# Interface mutations in a nanobody designed against PCu(A)C

An arginine stands out from the many methionines at this site on the copper chaperone PCu(A)C of Alginatibacterium sediminis. The binder is a 118-residue nanobody, numbered sequentially rather than by an antibody scheme.

Target sequence: MSISSFAAIEVSDGYFRATPPGAPNSAAFLNLKNTSDQTISLLSASSPIAKTTELHTMTMDGDVMQMRKLESIDVSAQSTVQLKPGGLHVMFFGLESPLVEGESQKLQLEFSDGSFQMLELPVQKVKMMH

Starting nanobody: QVQLVETGGGLVQPGGSLKLSCAASGSISRIGTMGWYRQAPGKQRELVATMIVDMPFISEDSVKGRFTISRDNAKNTVYLQMNSLKPEDTAVYYCNAEKPPFSDEIYWGQGTQVTVSS

Co-folded model of the target and the binder:
């Protein structure tokens, strides 16, 4: 019987998008590496910085940008999933205050194996294009 | 470069309605988020509503189901339908846009005045 006290999902390179003045929403990005032999799903995320937190994807349908809520993000056995600008992300609606570059904020993740991870992630600017 | 022009403001009696428009022009590819803010005299600018790509979000504290945001992608225009207007809704209403989503590049319009009084 496997001991479930160790983290099968390794989280790396996580950060919150720093908000410019007037931005009402933000996102977090990170990598999820599944070191187990079973698919493990990210089921939810939460943070005190916002009233509502959701898992989203961003895609293009021709020239039209679309953003959709996901119920979960699956991470296949022995694989890595990136949450990155322009793709999968954690979405925050209704920020209580601006996210200031150089500070850190908390993010809690819930996984399908019954585990939770509490992370403290830096706030950084997003580099998407020049 | 994105240019935003708000229209539709004016003077209206309490209980009346207005529909604000914010038309985006210029280099408009990858505009994903557009929104409405307002600033009353002596107050800080506050979020009213945002259209995050195709997902609306209305600030519950400001407008309790009286305002609706919508978007016409063919015209690159976002609308704010304001119903049951109250004197406390008096403010300059500003449109903004993020290009691309989650970027530091926030574009603002010049604002349009909404005045609710008898």
């Amino acid at each position: 019987m496997s001991i479930s006290s160790f983290a099968a999902i390794e989280v790396s390179d996580g950060y919150f998008r720093a908000t410019p003045p007037g931005a009402p929403n933000s996102a977090a990005f990170l990598n999820l590496k599944n070191t187990s032999d079973q698919t493990i799903s990210l089921l939810s995320a939460s943070s005190p910085i916002a009233k509502t937190t959701e898992l989203h994807t961003m895609t293009m349908d021709g020239d039209v940008m679309q953003m959709r809520k996901l119920e979960s993000i699956d991470v296949s056995a022995q694989s890595t999933v990136q949450l990155k600008p322009g793709g999968l992300h954690v979405m925050f609606f209704g920020l209580e205050s601006p996210l200031v570059e150089g500070e850190s904020q908390k993010l809690q993740l819930e996984f399908s194996d019954g585990s939770f991870q509490m992370l403290e992630l830096p706030v950084q600017k997003v580099k998407m294009m020049h | 470069q994105v240019q935003l022009v708000e229209t539709g403001g004016g003077l209206v009696q309490p209980g009346g309605s207005l529909k604000l428009s914010c038309a985006a022009s210029g280099s408009i590819s990858r505009i994903g988020t557009m929104g409405w803010y307002r600033q009353a005299p002596g107050k800080q600018r506050e979020l009213v509503a945002t259209m995050i790509v195709d997902m609306p979000f209305i600030s519950e504290d400001s407008v309790k189901g009286r305002f609706t945001i919508s978007r016409d992608n063919a015209k690159n225009t976002v609308y704010l339908q304001m119903n049951s207007l109250k004197p406390e809704d008096t403010a300059v209403y500003y449109c903004n846009a993020e290009k691309p989503p989650f970027s530091d590049e926030i574009y603002w319009g010049q604002g349009t005045q909404v005045t609710v009084s008898s």

All structures and outcomes are computational predictions for the interface, not measurements.

In the starting model, binder E98 forms a salt bridge with that arginine, target R17. Binder I52, V53, P101 and F102 rest on a patch formed by target M58, M65, M67 and M91. Each mutant is compared with the parent sequence, the best design up to that point.

## 1. Position 54

The mutation is D to F at position 54, in CDR2, where the aspartate grazes target M67. With this change, binding is likely to be poorer. The mutant cannot be placed reliably, so its contacts offer no explanation.

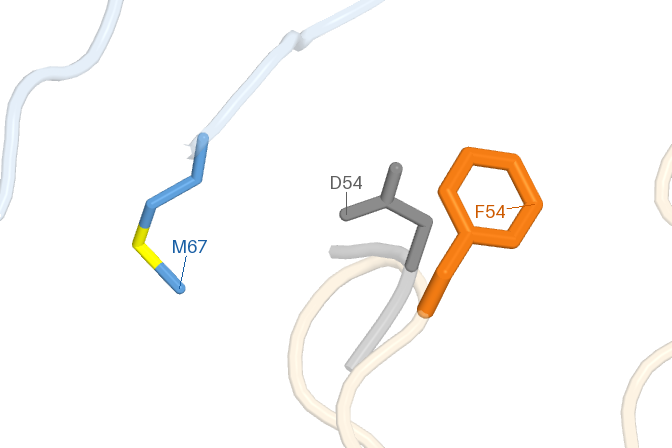
D to F at position 54 near target M67, with the old side chain gray, the new one orange and target residues blue. Throughout, dashed lines are the polar contacts of just the one model drawn; the discussion ignores those that don't recur across predictions.

## 2. Position 103

S to D at position 103 replaces a CDR3 serine that brushes target R17. The mutant is predicted to bind about as tightly as the parent sequence. Despite its complementary charge, the aspartate also only brushes R17, and binder F102 loses its backbone hydrogen bond to that arginine.

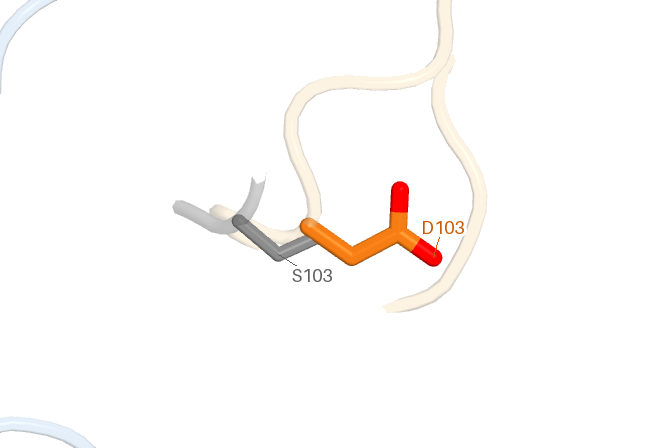
S to D at position 103, with no target residue close enough to draw.

## 3. Position 54

D to E at position 54 lengthens the acidic side chain skirting target M67. For predicted binding, this is neutral. The glutamate makes no lasting contact, consistent with a peripheral position that tolerates either acid.

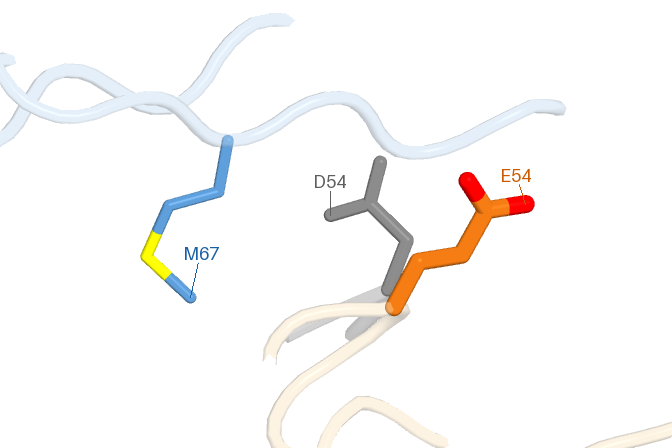
D to E at position 54, beside target M67.

## 4. Position 55

M to R at position 55 replaces a CDR2 methionine lying against target H56 and M67. Predicted binding is higher, and the mutant becomes the parent sequence. The arginine forms a salt bridge with target E54, while binder T50 and N96 gain hydrogen bonds to target N25 and the G22 backbone. Pairing with an acid beside the methionine patch probably underlies the gain.

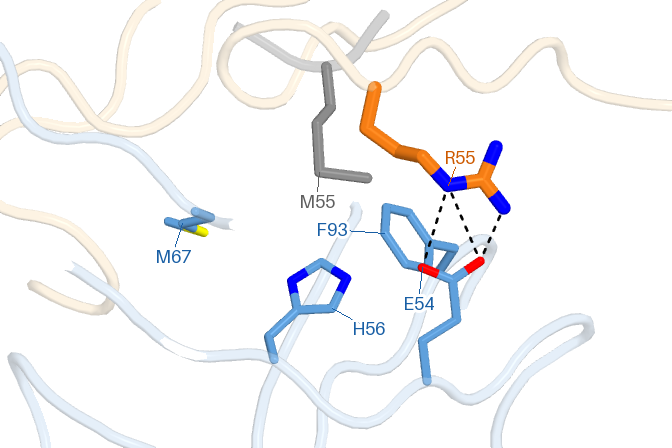
M to R at position 55, with target E54, H56, M67 and F93.

## 5. Positions 30, 100 and 106

This mutant combines R to G at position 30, P to F at position 100 and I to E at position 106. In CDR1, the arginine grazes target D63 and M65. In CDR3, the proline has no persistent contact and the isoleucine rests on target P20. Binding is likely to be better, and all three mutations are carried forward.

Binder G30 skims target M60 and D63, while binder F100 and E106 make no stable contacts. The nanobody shifts, bringing its F57 onto target P24 and losing hydrogen bonds to target G22 and N25. The contacts do not explain the gain, and no single mutation can be credited.

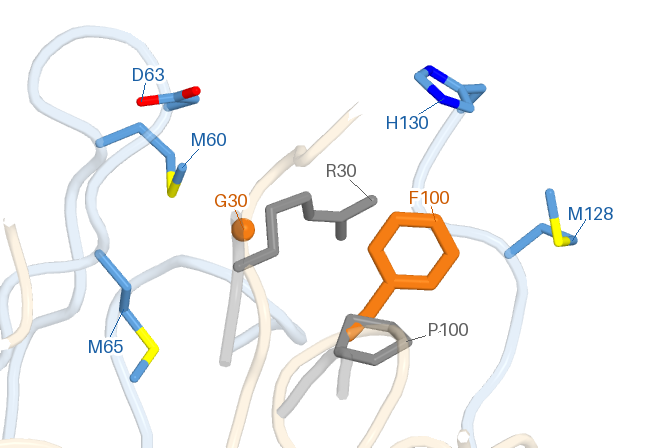
R to G at position 30 and P to F at position 100, with target M60, D63, M65, M128 and H130.

## 6. Position 101

P to I at position 101 replaces a CDR3 proline seated on target M58 and M65. The mutant is predicted to bind far less tightly than the parent sequence. The isoleucine keeps only M58, and binder I52 leaves target M67 and M91. Proline restricts the backbone, so it may hold the loop in a shape that isoleucine cannot maintain.

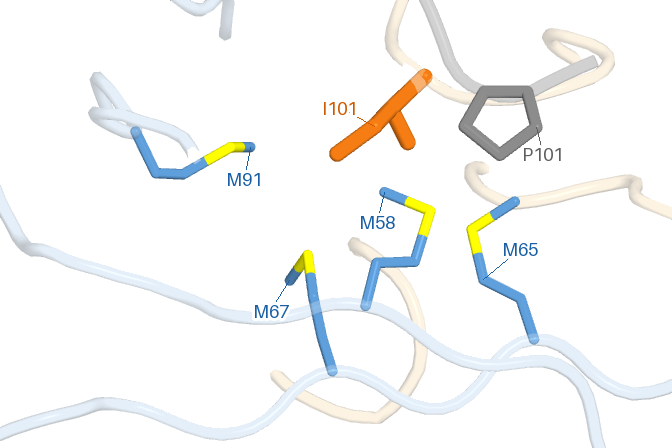
P to I at position 101, among target M58, M65, M67 and M91.

## 7. Position 99

K to R at position 99 exchanges a CDR3 lysine that has no regular target partner. The effect on predicted binding is neutral. The arginine finds no partner either, and new contacts from binder F102 to target M60, M65 and G86 bring no evident benefit.

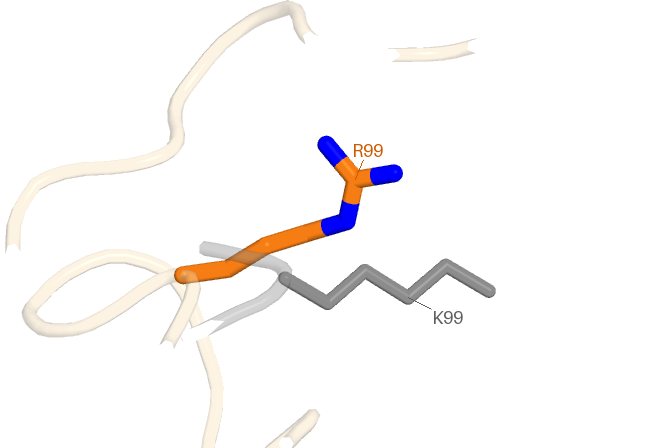
K to R at position 99, with no target residue near enough to show.

## 8. Position 53

V to I at position 53 enlarges a CDR2 side chain touching target M65 and M67. Predicted binding holds steady. The isoleucine meets the same methionines, whose flexible side chains presumably accommodate the extra carbon.

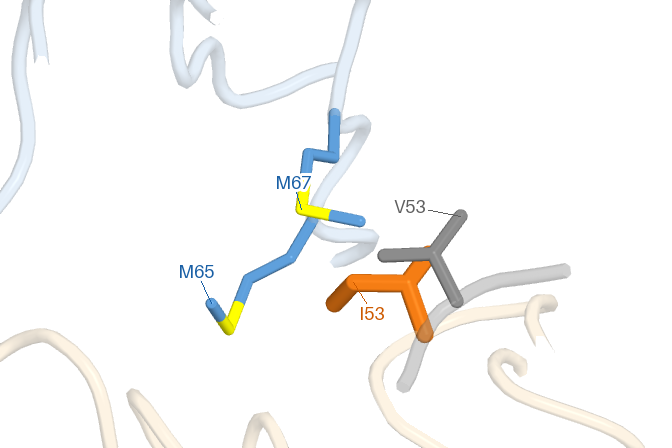
V to I at position 53, against target M65 and M67.

## 9. Positions 30, 53 and 55

The mutations are G to S at position 30, V to G at position 53 and R to I at position 55. The glycine skims target M60 and D63, the valine covers target M65 and M67, and the arginine pairs with target E54 while leaning on F93. Binding is likely to be much poorer. No dependable binding mode emerges. Removing both a nonpolar contact and a salt bridge is a plausible cause, though the effects cannot be separated.

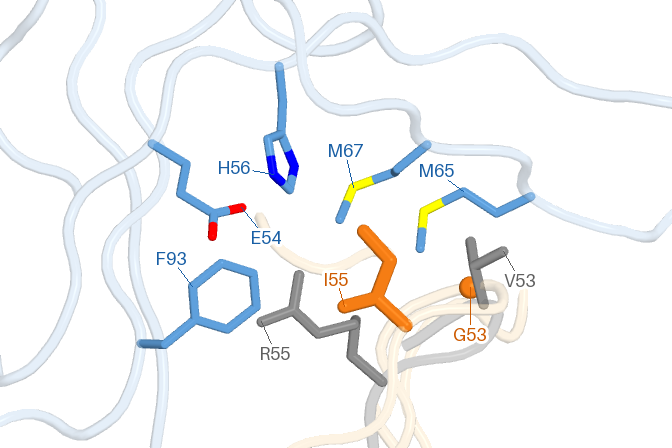
R to I at position 55 and V to G at position 53, with target E54, H56, M65, M67 and F93.

## 10. Position 32

G to Y at position 32 puts a ring on a CDR1 residue that just reaches target M65. The mutant is expected to engage the target far less tightly than the parent sequence, even though the tyrosine contacts target M58, M65, M67 and M91. It may crowd a patch already covered by CDR2 and CDR3, or the loop may need glycine's backbone freedom.

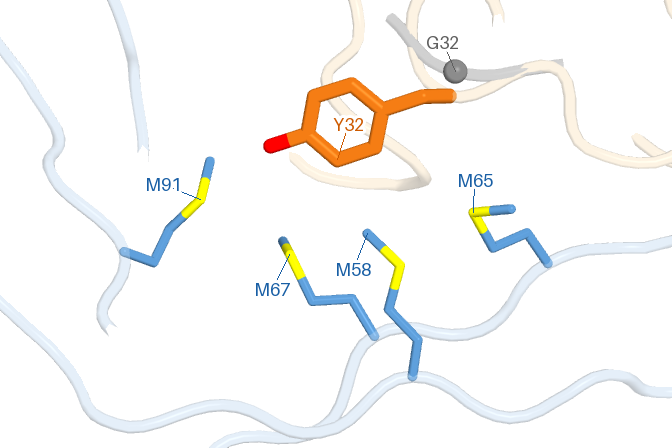
G to Y at position 32, with target M58, M65, M67 and M91.

## 11. Positions 30, 52 and 98

This mutant carries G to R at position 30, I to T at position 52 and E to S at position 98. The glycine lies near target M60 and D63, the isoleucine sits on target M67 and M91, and the glutamate pairs with target R17. For predicted binding, the combination is strongly detrimental.

Binder R30 only grazes target M65, binder T52 trades its methionine contacts for a hydrogen bond to target N25, and binder S98 has no partner. The lost packing and salt bridge could both contribute.

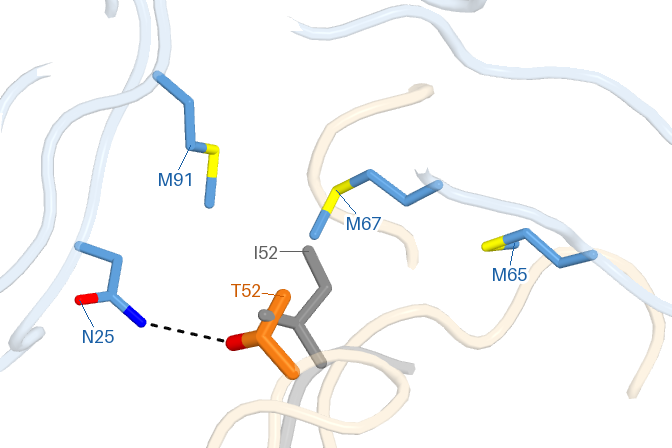
I to T at position 52, with target N25, M65, M67 and M91.

## 12. Position 101

P to W at position 101 replaces the proline on target M58 and M65 with the largest side chain. Predicted binding is much lower. The tryptophan retains both methionines and adds target A27, F29 and H89. Broader contact apparently cannot compensate for losing proline's compact shape or rigidity.

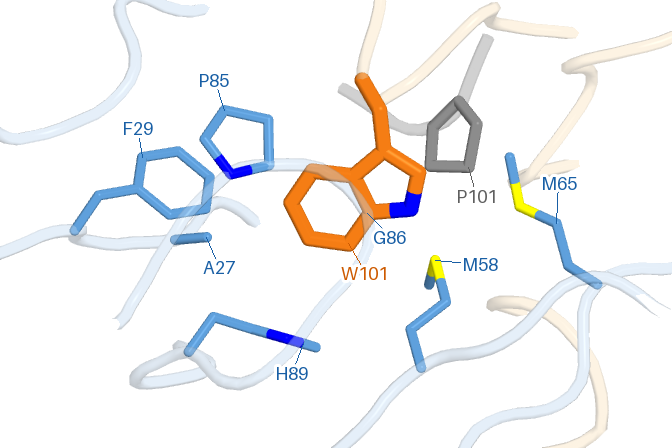
P to W at position 101, with target A27, F29, M58, M65 and H89 among the surrounding residues.

## 13. Position 103

S to N at position 103 replaces a serine whose backbone now hydrogen-bonds to target R17. Binding is likely to be much better, and the mutant becomes the parent sequence.

The asparagine side chain hydrogen-bonds to the backbone of target A18 and V126. The residue also rests against target K125 and pairs backbone to backbone with V126. Binder P101 now supplies the backbone bond to R17 and moves onto target F29 and P85. An amide can donate hydrogen bonds as well as accept them, which may explain why it anchors the loop whereas aspartate, tested in an earlier parent sequence, gives no gain.

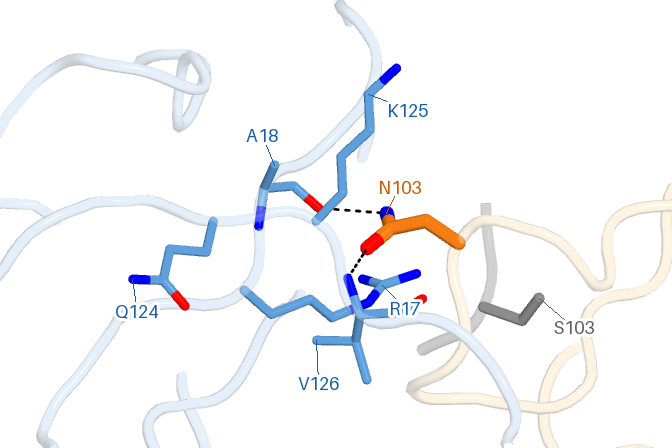
S to N at position 103, with target R17, A18, Q124, K125 and V126.

## 14. Positions 28, 29 and 100

The mutations are I to L at position 28, S to K at position 29 and F to Y at position 100. The isoleucine brushes target D63 and the serine hydrogen-bonds to it. The phenylalanine now nestles among target R17, S26, A27, M58 and M91. The mutant is predicted to bind less tightly than the parent sequence.

Binder L28 remains peripheral, and binder K29 touches target M60 and D63 without the hydrogen bond. Binder Y100 bonds to the target S26 backbone but loses A27 and M58. Either exchange could account for the decline.

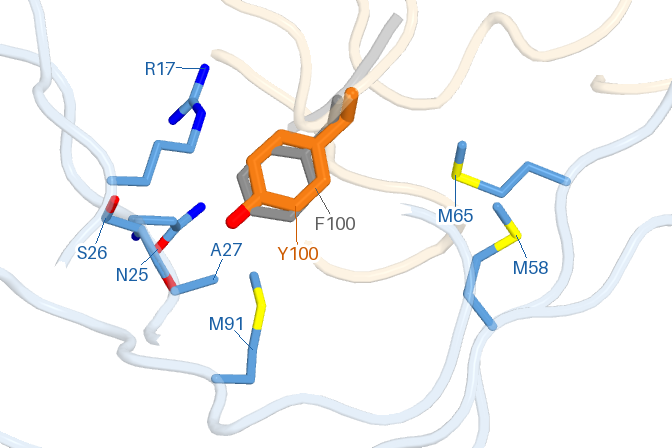
F to Y at position 100, with target R17, S26, A27, M58 and M91 among its neighbors.

## 15. Positions 102, 103 and 104

This mutant combines F to W at position 102, N to Y at position 103 and D to F at position 104. The phenylalanine contacts target P85 and V126 through M128, the asparagine bonds to target A18 and V126, and the aspartate touches target K127 and bonds to the M128 backbone. For predicted binding, the set is highly detrimental.

Binder W102 meets target M58, P85 and G86, binder Y103 meets target M128, and binder F104 meets target R17 and P20. These nonpolar contacts probably cannot replace the lost hydrogen bonds.

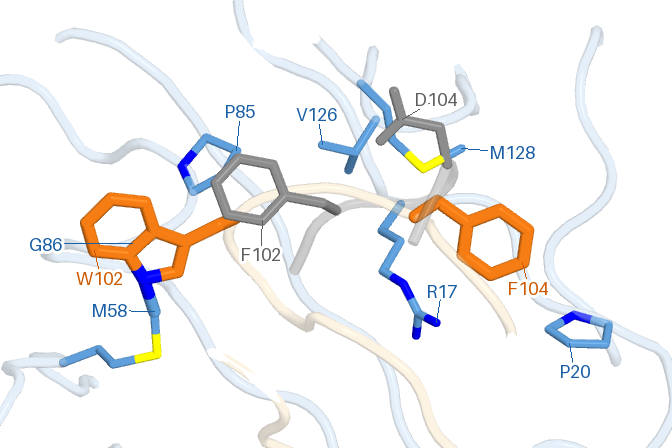
F to W at position 102 and D to F at position 104 near target R17, P20, P85 and M128, with the old binder overlaid on the new pose.

## 16. Position 101

P to Q at position 101 replaces the proline that now touches target F29 and P85 and bonds through its backbone to target R17. Predicted binding is far lower. The glutamine hydrogen-bonds to target H89 and the G86 backbone, but the proline's contacts disappear and binder I52 leaves target M67 and M91. With branched, aromatic and polar replacements all disfavored, proline's geometry seems to be what matters.

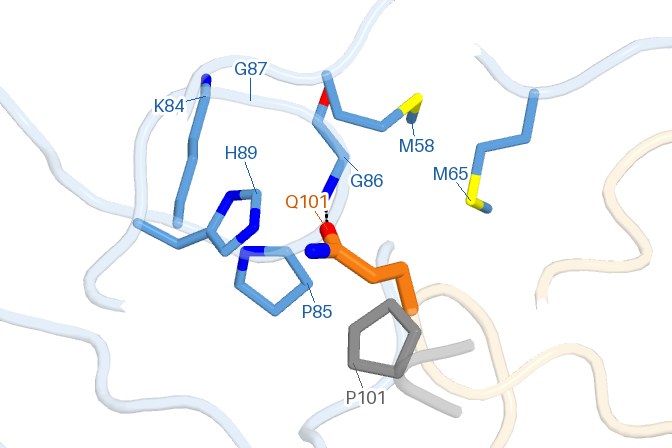
P to Q at position 101, near target M58, P85, G86 and H89.

## 17. Positions 28, 53 and 102

The mutations are I to Y at position 28, V to Y at position 53 and F to A at position 102. The isoleucine grazes target D63, the valine touches target M67, and the phenylalanine spans target P85 and V126 through M128. Binding is likely to be much poorer.

Binder Y28 finds no partner, binder Y53 spreads over target M58, M65 and M67, and binder A102 makes only a backbone bond to target R17. The nanobody shifts and loses its CDR1 hydrogen bonds to target D63. Both the missing ring and the added bulk may be responsible.

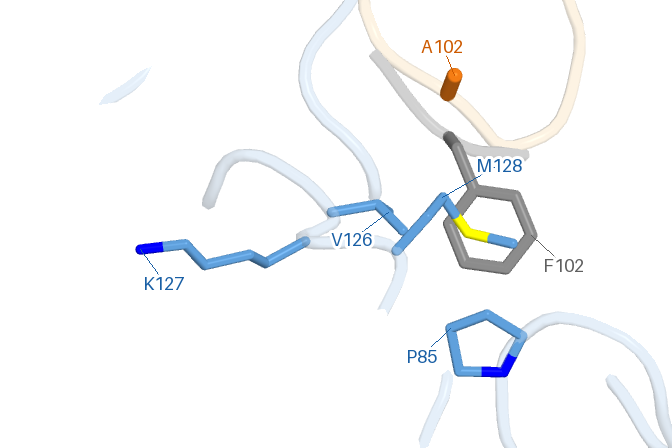
F to A at position 102, with target P85, V126, K127 and M128.

## 18. Positions 50, 52 and 55

This mutant carries T to Y at position 50, I to Y at position 52 and R to Y at position 55, all in CDR2. The threonine touches target P24, the isoleucine target M67 and M91, and the arginine target E54 and F93. The mutant is predicted to bind far less tightly than the parent sequence.

Binder Y50 and Y52 keep their partners, and Y52 adds target F93, but binder Y55 has no lasting contact. The lost salt bridge is a likely contributor, possibly alongside crowding.

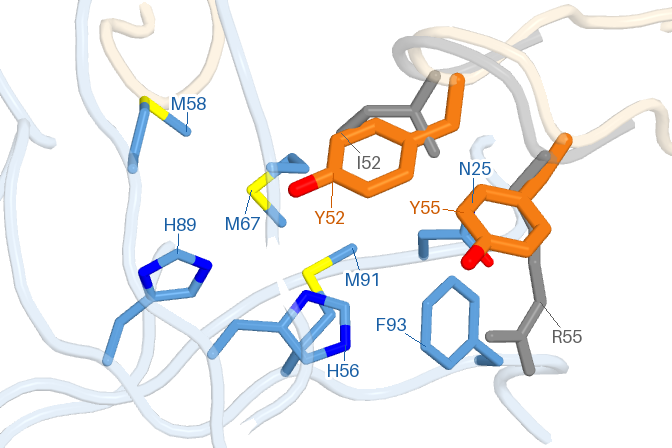
I to Y at position 52 and R to Y at position 55, near target H56, M67, M91 and F93.

## The final design and the target's preferences

The best design is mutant 13, which carries G30, R55, F100, N103 and E106. Its interface is modelled with confidence, and its predicted binding is far better than that of the starting nanobody.

Final nanobody: QVQLVETGGGLVQPGGSLKLSCAASGSISGIGTMGWYRQAPGKQRELVATMIVDRPFISEDSVKGRFTISRDNAKNTVYLQMNSLKPEDTAVYYCNAEKFPFNDEEYWGQGTQVTVSS

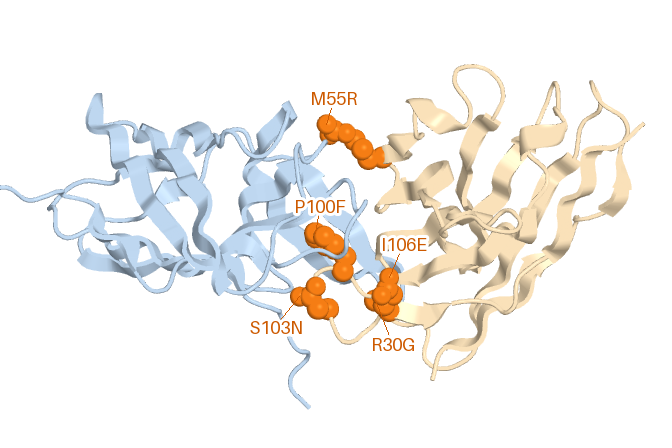
The final complex, with the target pale blue, the binder pale orange and side chains that differ from the start as orange spheres.

The predictions most clearly favor three binder residues: asparagine at 103 to bond with the backbone of target A18 and V126, arginine at 55 to pair with target E54, and proline at 101, probably to shape CDR3.

Other preferences rest largely on combined mutants and are less certain. The models favor compact nonpolar residues at binder positions 52 and 53 over target M67 and M91, and phenylalanines at 100 and 102 against target M58 and M91 and the V126 to M128 stretch, respectively. Around these, binder E98 pairs with target R17, binder D104 bonds to the target M128 backbone, and binder S29 and G30 bond to target D63.

The predictions argue against replacing binder P101, putting an aromatic ring at binder position 32 or 54, or trading salt bridges and hydrogen bonds for bulk. On this methionine-rich surface, they favor a close fit secured by well-placed polar contacts over simply touching more residues.